Client: The site on CutA, a bacterial divalent-cation tolerance protein, is mostly helical and mixes hydrophobic side chains with acids, serines and histidines. How can a nanobody cover the greasy parts while satisfying the polar ones?

The target sequence is MTKAAPAEAAIVMTTAGSEADAESLASAMVESRLAACVQVMPIRSFYVWRGKPQRDAEWLLLIKTRGEHYVALETFIRAHHGYETPEIVMVPVSAGSPDYLAWLTARTELAARA

The starting nanobody, numbered sequentially along its chain, is QVQLQESGGGLVQAGGSLKLSCTASGLTISTALMGWFRQIARKKREFVASIFGSGGSTNYLDSVKGRFIISRDDAKNTLYLQMNSLKPEDTAVYYCAAYILVIRGGNSGFDEYWGQGTQVTVSS

Predicted complex (target, then binder):
């Protein structure tokens, strides 16, 4: 039998315009247990906006989480970071080491419901 | 039931200050993502500031950084927005918002609650 893909793990990606904003968002997502880990790295983005080429320095956030948290993460990013139309995408994790996935799951279990 | 009551709006001269308050009932603000939003004329509501977590992590709209200070008094269950060096472009209805983490059907999300809004008018 083909080994089943591990359930629910996902990487959510978004960007921030400064290191300080990226770190604030990353800290808040880990504190809330919406993410197990957030990796923050500087990037350069190339795209066309209103007919003009753009070249921006930004900060990429790789948010290690579970797919069940995507809607909450999107809301959190909009409400805490203030992006009107944030760049947010989710990529499912099709495989990972069992110890890492177990750790990720444990770090993203929400303690209480409102 | 969750209720948010805003106060402190009014008319102020450019360069002046106002302090907005938002008293919450039916939730504990220290456990919620709390924020201030504003609506200018007929535009979409615009994020102004937020505060979250036991450490009080804050974030601000770029155009208000250094002028506005979000804070909360957990004992009074009250959120504040200190607005300094006000400009005419800050004229808006200001809304208090609370986002409460919930789990429904195995997925996490946030319930959103909004106050009625308070008018801030900055004259030139």
């Amino acid at each position: 039998m083909t080994k089943a893909a591990p359930a629910e793990a996902a990487i959510v990606m978004t960007t921030a315009g400064s290191e300080a904003d990226a770190e604030s968002l990353a800290s808040a997502m880990v504190e809330s247990r919406l993410a197990a880990c957030v990796q923050v790295m500087p990037i350069r983005s190339f795209y066309v906006w209103r007919g003009k080429p753009q070249r921006d320095a930004e900060w990429l956030l790789l948010i290690k989480t579970r797919g069940e948290h995507y809607v909450a993460l999107e809301t959190f990013i909009r409400a805490h970071h203030g992006y009107e139309t944030p760049e947010i995408v989710m990529v499912p994790v099709s495989a990972g080491s069992p110890d890492y996935l177990a750790w990720l799951t444990a770090r993203t279990e929400l303690a209480a419901r409102a | 039931q969750v209720q948010l009551q805003e106060s402190g709006g009014g008319l102020v001269q450019a360069g002046g200050s106002l302090k907005l308050s938002c008293t919450a009932s039916g939730l504990t603000i220290s456990t919620a993502l709390m924020g201030w939003f504003r609506q200018i004329a007929r535009k979409k509501r615009e994020f102004v500031a937020s505060i979250f977590g036991s450490g009080g992590s804050t974030n601000y709209l770029d155009s208000v950084k250094g002028r506005f200070i979000i804070s909360r008094d957990d004992a009074k269950n009250t959120l504040y927005l200190q607005m300094n060096s006000l400009k005419p472009e800050d004229t808006a209805v200001y809304y208090c918002a609370a986002y409460i983490l919930v789990i429904r059907g195995g997925n996490s999300g946030f319930d959103e609650y909004w106050g009625q809004g308070t008018q801030v008018t900055v004259s030139s």

Consultant: We can compare candidates with the current lead, initially that starting design. All structures and outcomes here are computed, with the interface judged from a model and nothing measured.

Client: What does L to D at position 33, in CDR1, do?

Consultant: Predicted affinity falls sharply. The binder's L33 rests against the target's F76, A79 and H80, whereas the aspartate version cannot be placed reliably. Burying a charge on that largely hydrophobic patch is probably costly.

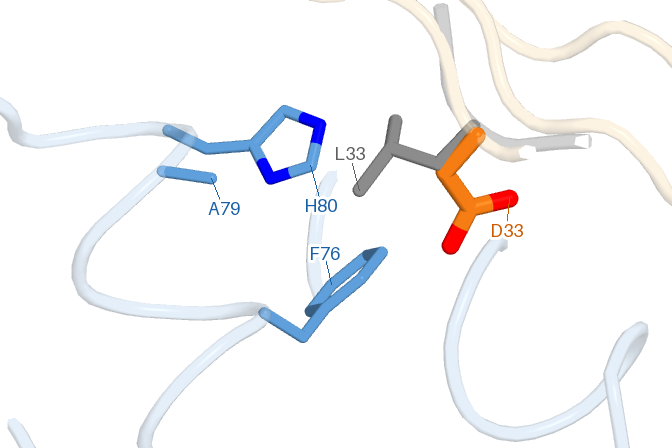
L to D at position 33 near target F76, A79 and H80, with the old side chain gray, the new one orange and target residues blue. Only one of the repeated predictions is pictured each time, with dashes for its possible hydrogen bonds; the text follows the consensus of the predictions, so the two can differ.

Client: And L to F at position 33, with Y to D at position 99 in CDR3?

Consultant: That candidate ranks far lower, with no dependable binding geometry. The original Y99 covers the target's T75 and A79. Phenylalanine might crowd the neighboring patch, or aspartate might leave this one bare.

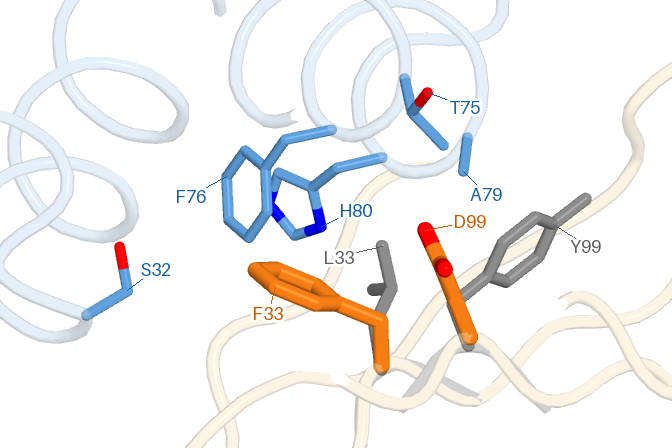
L to F at position 33 and Y to D at position 99, overlaid on the earlier pose near target T75, F76 and A79.

Client: What about S to R at position 57, in CDR2?

Consultant: It ranks lower. Serine hydrogen-bonds to the target's S24, while arginine leaves the placement uncertain. The long, charged side chain may not fit so close to the helix.

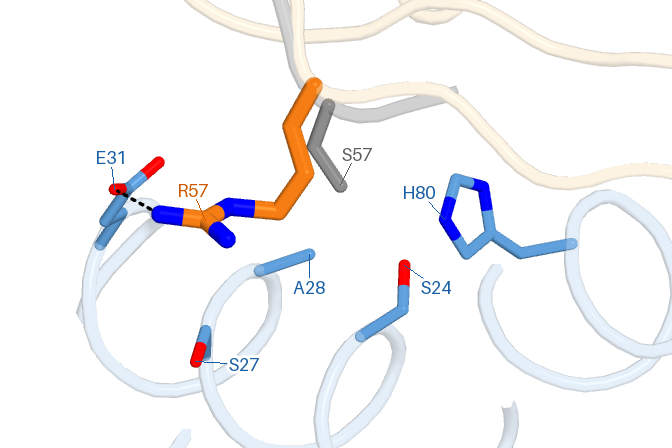
S to R at position 57, near target S24, S27 and A28.

Client: Take T to L at position 58 in CDR2, plus G to E at position 109 in CDR3.

Consultant: Predicted affinity rises, making this the current lead. Position 58 keeps its backbone hydrogen bond to the target's S24. G109 only grazed the target's A72, but E109 lies against V71, presumably using its methylene groups. The binder's S57 also gains a bond to H80 and its L101 reaches L34, while its I103 eases off L110 and its S108 loses a bond to E68. Neither swap can be credited alone.

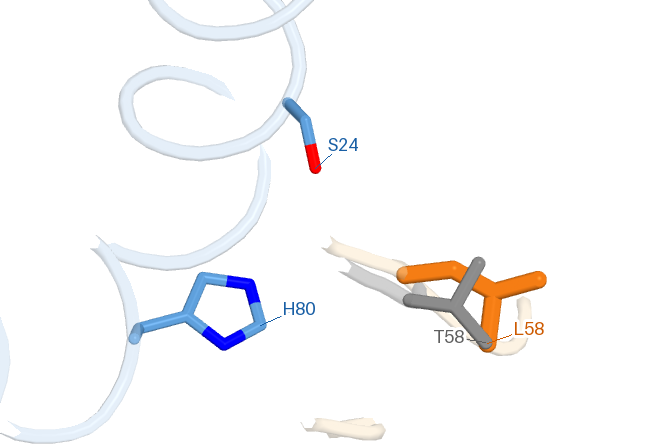
T to L at position 58, near target S24 and H80.

Client: Within CDR3, how do L to P at position 101 and G to D at position 106 fare?

Consultant: They rank much lower, without a trustworthy complex. L101 normally nestles against the target's L34 and L110, and G106 skims its E68. Proline could distort the loop, and aspartate could repel that glutamate.

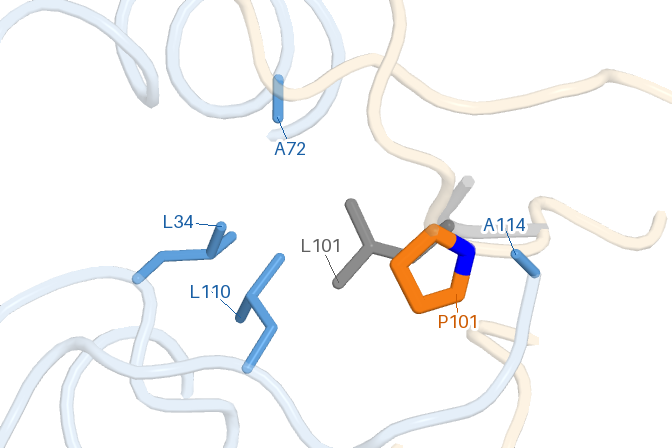
L to P at position 101, near target L34 and L110.

Client: Consider Y to F at position 99 and I to G at position 103.

Consultant: Predicted affinity falls. Phenylalanine keeps the target's A79 but loses T75, and position 103 trades a faint touch on L110 for one on R113. The binder's S57 also loses its bond to H80. The tyrosine hydroxyl may help, though it isn't tested alone.

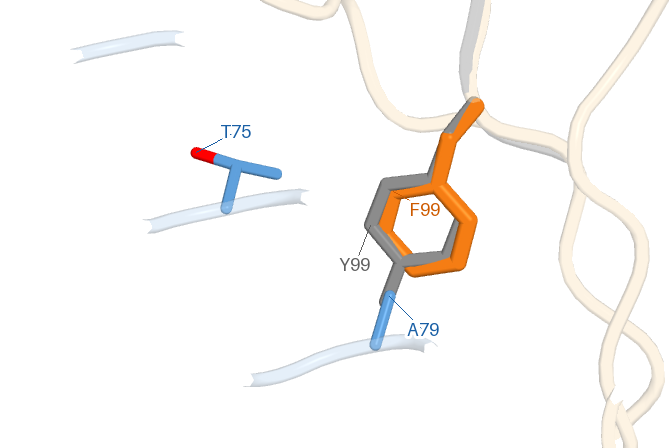
Y to F at position 99, near target T75 and A79.

Client: In CDR2, what of G to S at position 55 with S to N at position 57?

Consultant: This ranks higher and becomes the current lead. Where glycine hardly met the target's E31, S55 hydrogen-bonds to it through backbone and side chain. N57 retains serine's bonds to the target's S24 and H80, adds S27 and leans on A28. Both seem suited to this polar stretch of helix.

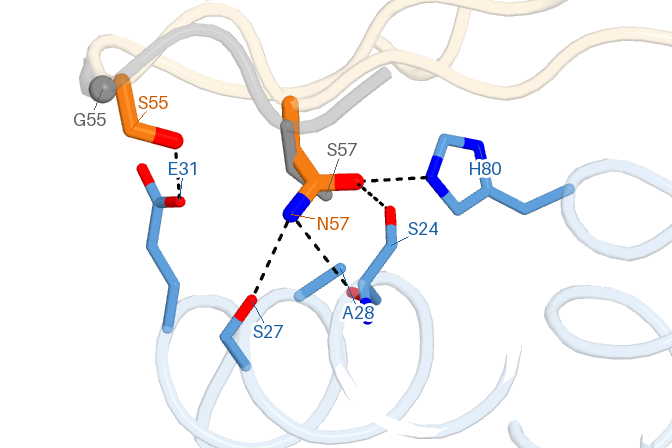
G to S at position 55 and S to N at position 57, near target S24, S27, A28, E31 and H80.

Client: Suppose we use L to P at position 33 and S to G at position 54.

Consultant: Predicted affinity falls steeply. Proline holds the target's F76 but gives up A79 and H80, while glycine forfeits the hydrogen bonds from S54 to the target's E31. The binder's framework F47 also slips off A79 and G82, suggesting a wider shift despite some new contacts elsewhere.

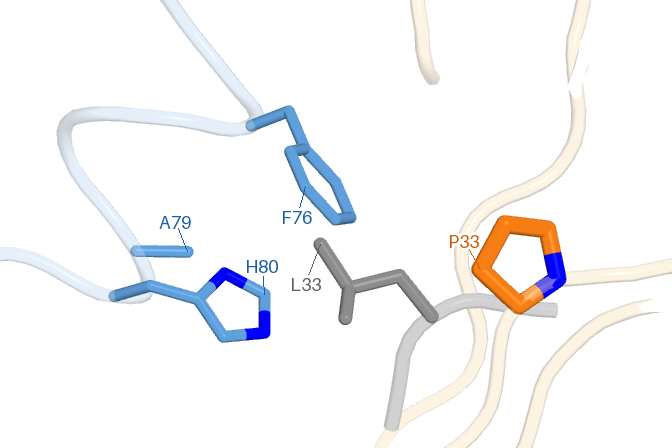
L to P at position 33, near target F76, A79 and H80.

Client: How about S to K at position 54, alongside N to L at position 107 in CDR3?

Consultant: The ranking is essentially unchanged, and the current lead stays. Lysine keeps the backbone bond to the target's E31 but loses serine's side-chain bond. Leucine sits more closely against the target's E68 than asparagine did. These effects may be small or may cancel.

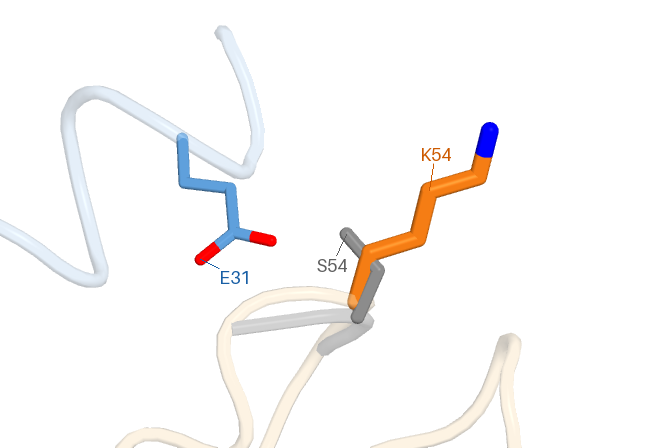
S to K at position 54, beside target E31.

Client: And N to S at position 57, with G to K at position 106?

Consultant: That pair ranks lower. Serine still bonds to the target's S24 and H80 but no longer reaches S27 or A28. Lysine, like glycine, only brushes the target's E68. Losing asparagine's reach is a plausible cause, although lysine may contribute.

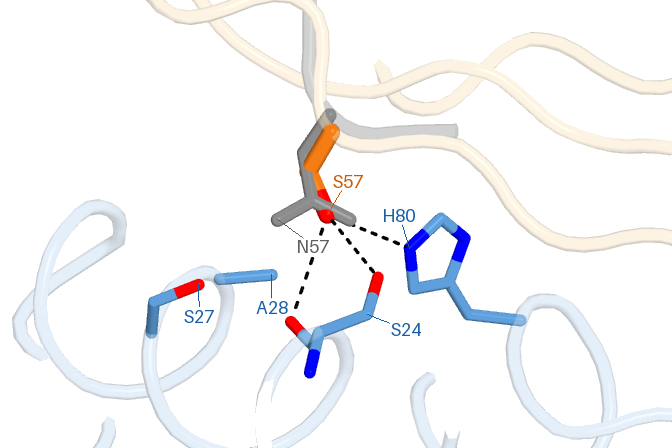
N to S at position 57, near target S24, S27, A28 and H80.

Client: What happens with N to G at position 59, in CDR2?

Consultant: Predicted affinity rises, and this swap joins the current lead. Asparagine lay against the target's H80 and bonded to its backbone, whereas glycine scarcely reaches H80 or H81. The contacts don't explain the gain; relief of crowding is one possibility.

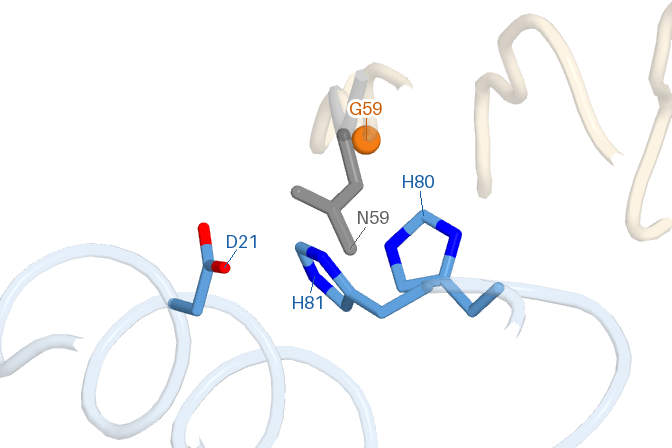
N to G at position 59, near target H80 and H81.

Client: Take L to V at position 101 and G to L at position 106.

Consultant: The candidate ranks far lower, and its placement is unreliable. Valine may be too short to bridge the target's L34 and L110 as leucine does, or the loop may need glycine's flexibility near E68.

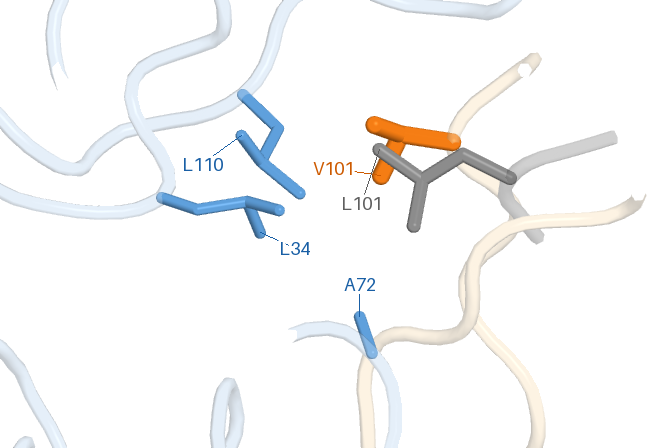
L to V at position 101, near target L34 and L110.

Client: What about N to R at position 57 together with Y to D at position 99?

Consultant: Predicted affinity falls a long way, and no convincing complex emerges. The swaps replace both N57, with its bonds to the target's S24, S27 and H80, and the ring covering T75 and A79. Arginine already ranked lower alone, so aspartate's share is unclear.

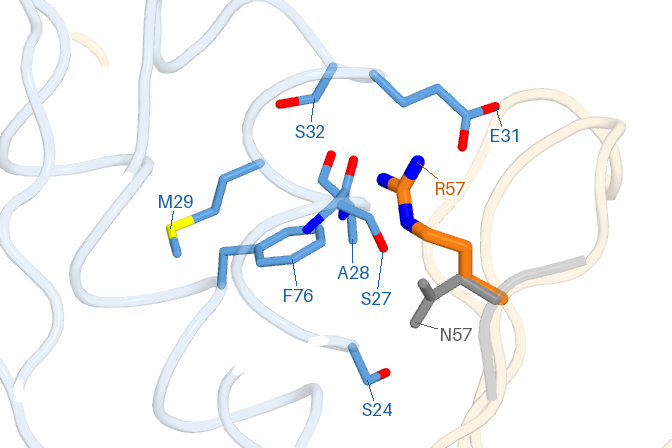
N to R at position 57, overlaid on the earlier pose near target S24, S27 and A28.

Client: And N to K at position 107?

Consultant: It ranks about level, so it isn't kept. Both side chains merely graze the target's E68, and no salt bridge appears, though the binder's I103 regains contact with L110. Position 107 probably lies at the interface's edge.

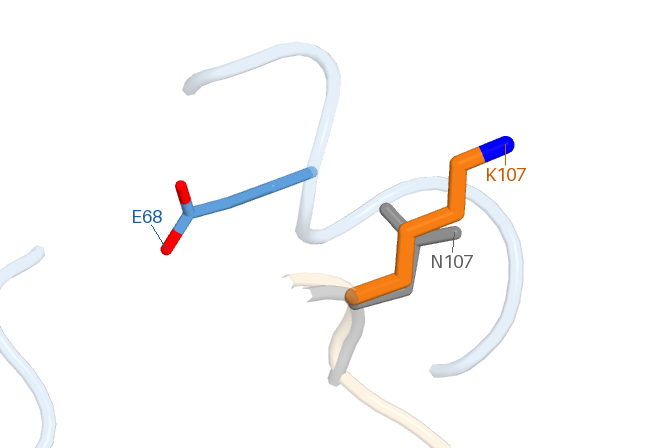
N to K at position 107, beside target E68.

Client: How do S to D at position 54 and S to Y at position 108 compare?

Consultant: They rank lower. Aspartate keeps only the backbone bond to the target's E31 and brings like charges together. Tyrosine preserves backbone bonds to the target's E68 and A72 and reaches L110 and A112, but loses serine's hydrogen bond to H69. The binder's L101 shifts from L34 toward A112 and R113. Extra contacts apparently don't offset the losses.

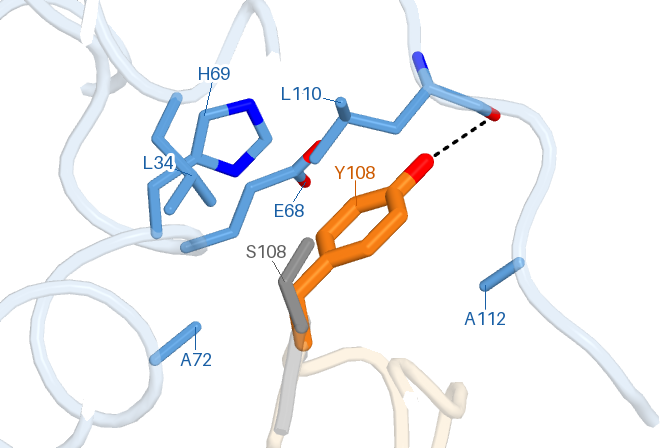
S to Y at position 108, near target E68, H69, L110 and A112.

Client: Consider S to L at position 50 in CDR2, with G to D at position 106.

Consultant: Here predicted affinity falls heavily. S50 hydrogen-bonds to the backbone and side chain of the target's H80; leucine touches A79 and H80 but cannot replace those bonds. The binder's L33 and F47 lose contacts too, hinting at crowding. Aspartate stays at the fringe of the target's E68, where repulsion might add a cost.

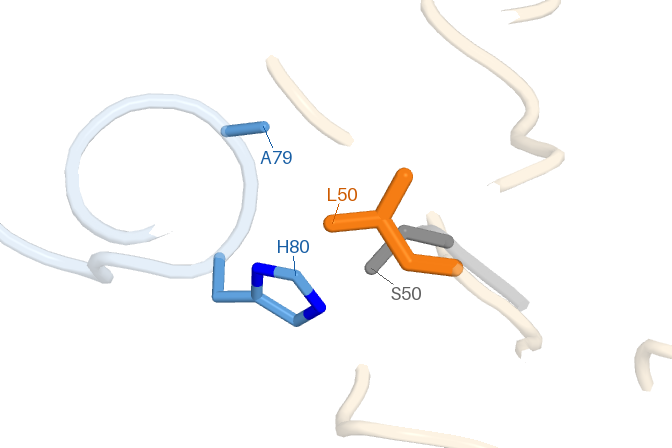
S to L at position 50, near target A79 and H80.

Client: What of L to Q at position 101 and N to R at position 107?

Consultant: This ranks much lower. Glutamine keeps the target's L110 but loses L34, while arginine remains marginal to E68. The binder's S55 and N57 also shed hydrogen bonds. Since position 107 tolerates lysine, I suspect the polar residue at 101.

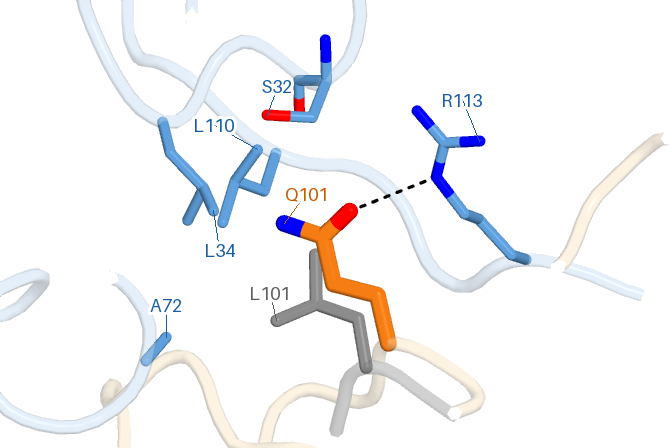
L to Q at position 101, near target L34 and L110.

Client: And L to F at position 101, with G to P at position 106?

Consultant: Predicted affinity falls sharply, with no reliable fit. Phenylalanine may be too bulky for leucine's place against the target's L34 and L110, or proline may bend the loop unfavorably near E68.

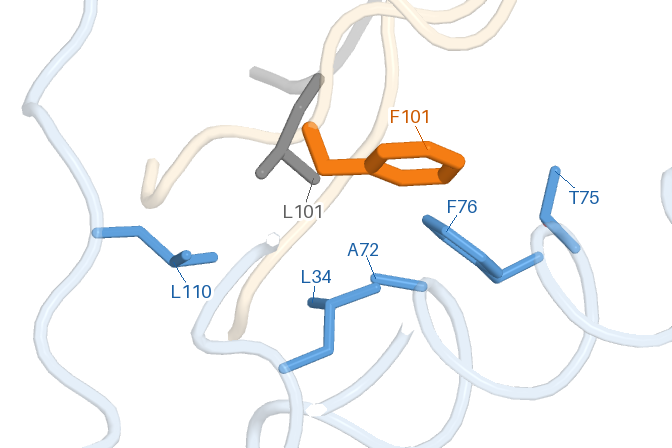
L to F at position 101, near target L34, F76 and L110.

Client: Which design is best overall?

Consultant: The one carrying S55, N57, L58, G59 and E109, which ranks far higher than the start and has a confidently predicted interface.

Its sequence is QVQLQESGGGLVQAGGSLKLSCTASGLTISTALMGWFRQIARKKREFVASIFGSSGNLGYLDSVKGRFIISRDDAKNTLYLQMNSLKPEDTAVYYCAAYILVIRGGNSEFDEYWGQGTQVTVSS

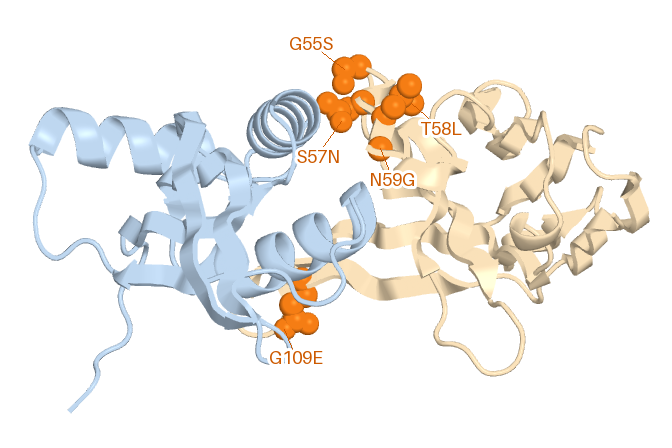
The final complex, with the target pale blue, the binder pale orange and side chains that differ from the start as orange spheres.

Client: So what does this target want from a binder?

Consultant: The predictions favor hydrophobic cover beside compact hydrogen-bonding residues. The binder's L33, Y99 and F110 cover the target's helix from A72 to H80, with F47 and F52 alongside and L101 against L34 and L110. Positions 47, 52 and 110 are untested, and 101 only changes with a partner swap.

On the polar side, they favor the binder's S50 for H80, S54 and S55 for E31, N57 for S24, S27 and H80, and S108 for H69. Glycine is preferred to asparagine at 59, L58 and E109 help as a pair, and 107 looks tolerant.

They argue against aspartate at 33 and arginine at 57. Less certainly, because the swaps come paired, they discourage bulk at 50 or 108, acids at 54 or 99, and replacing L101 or G106.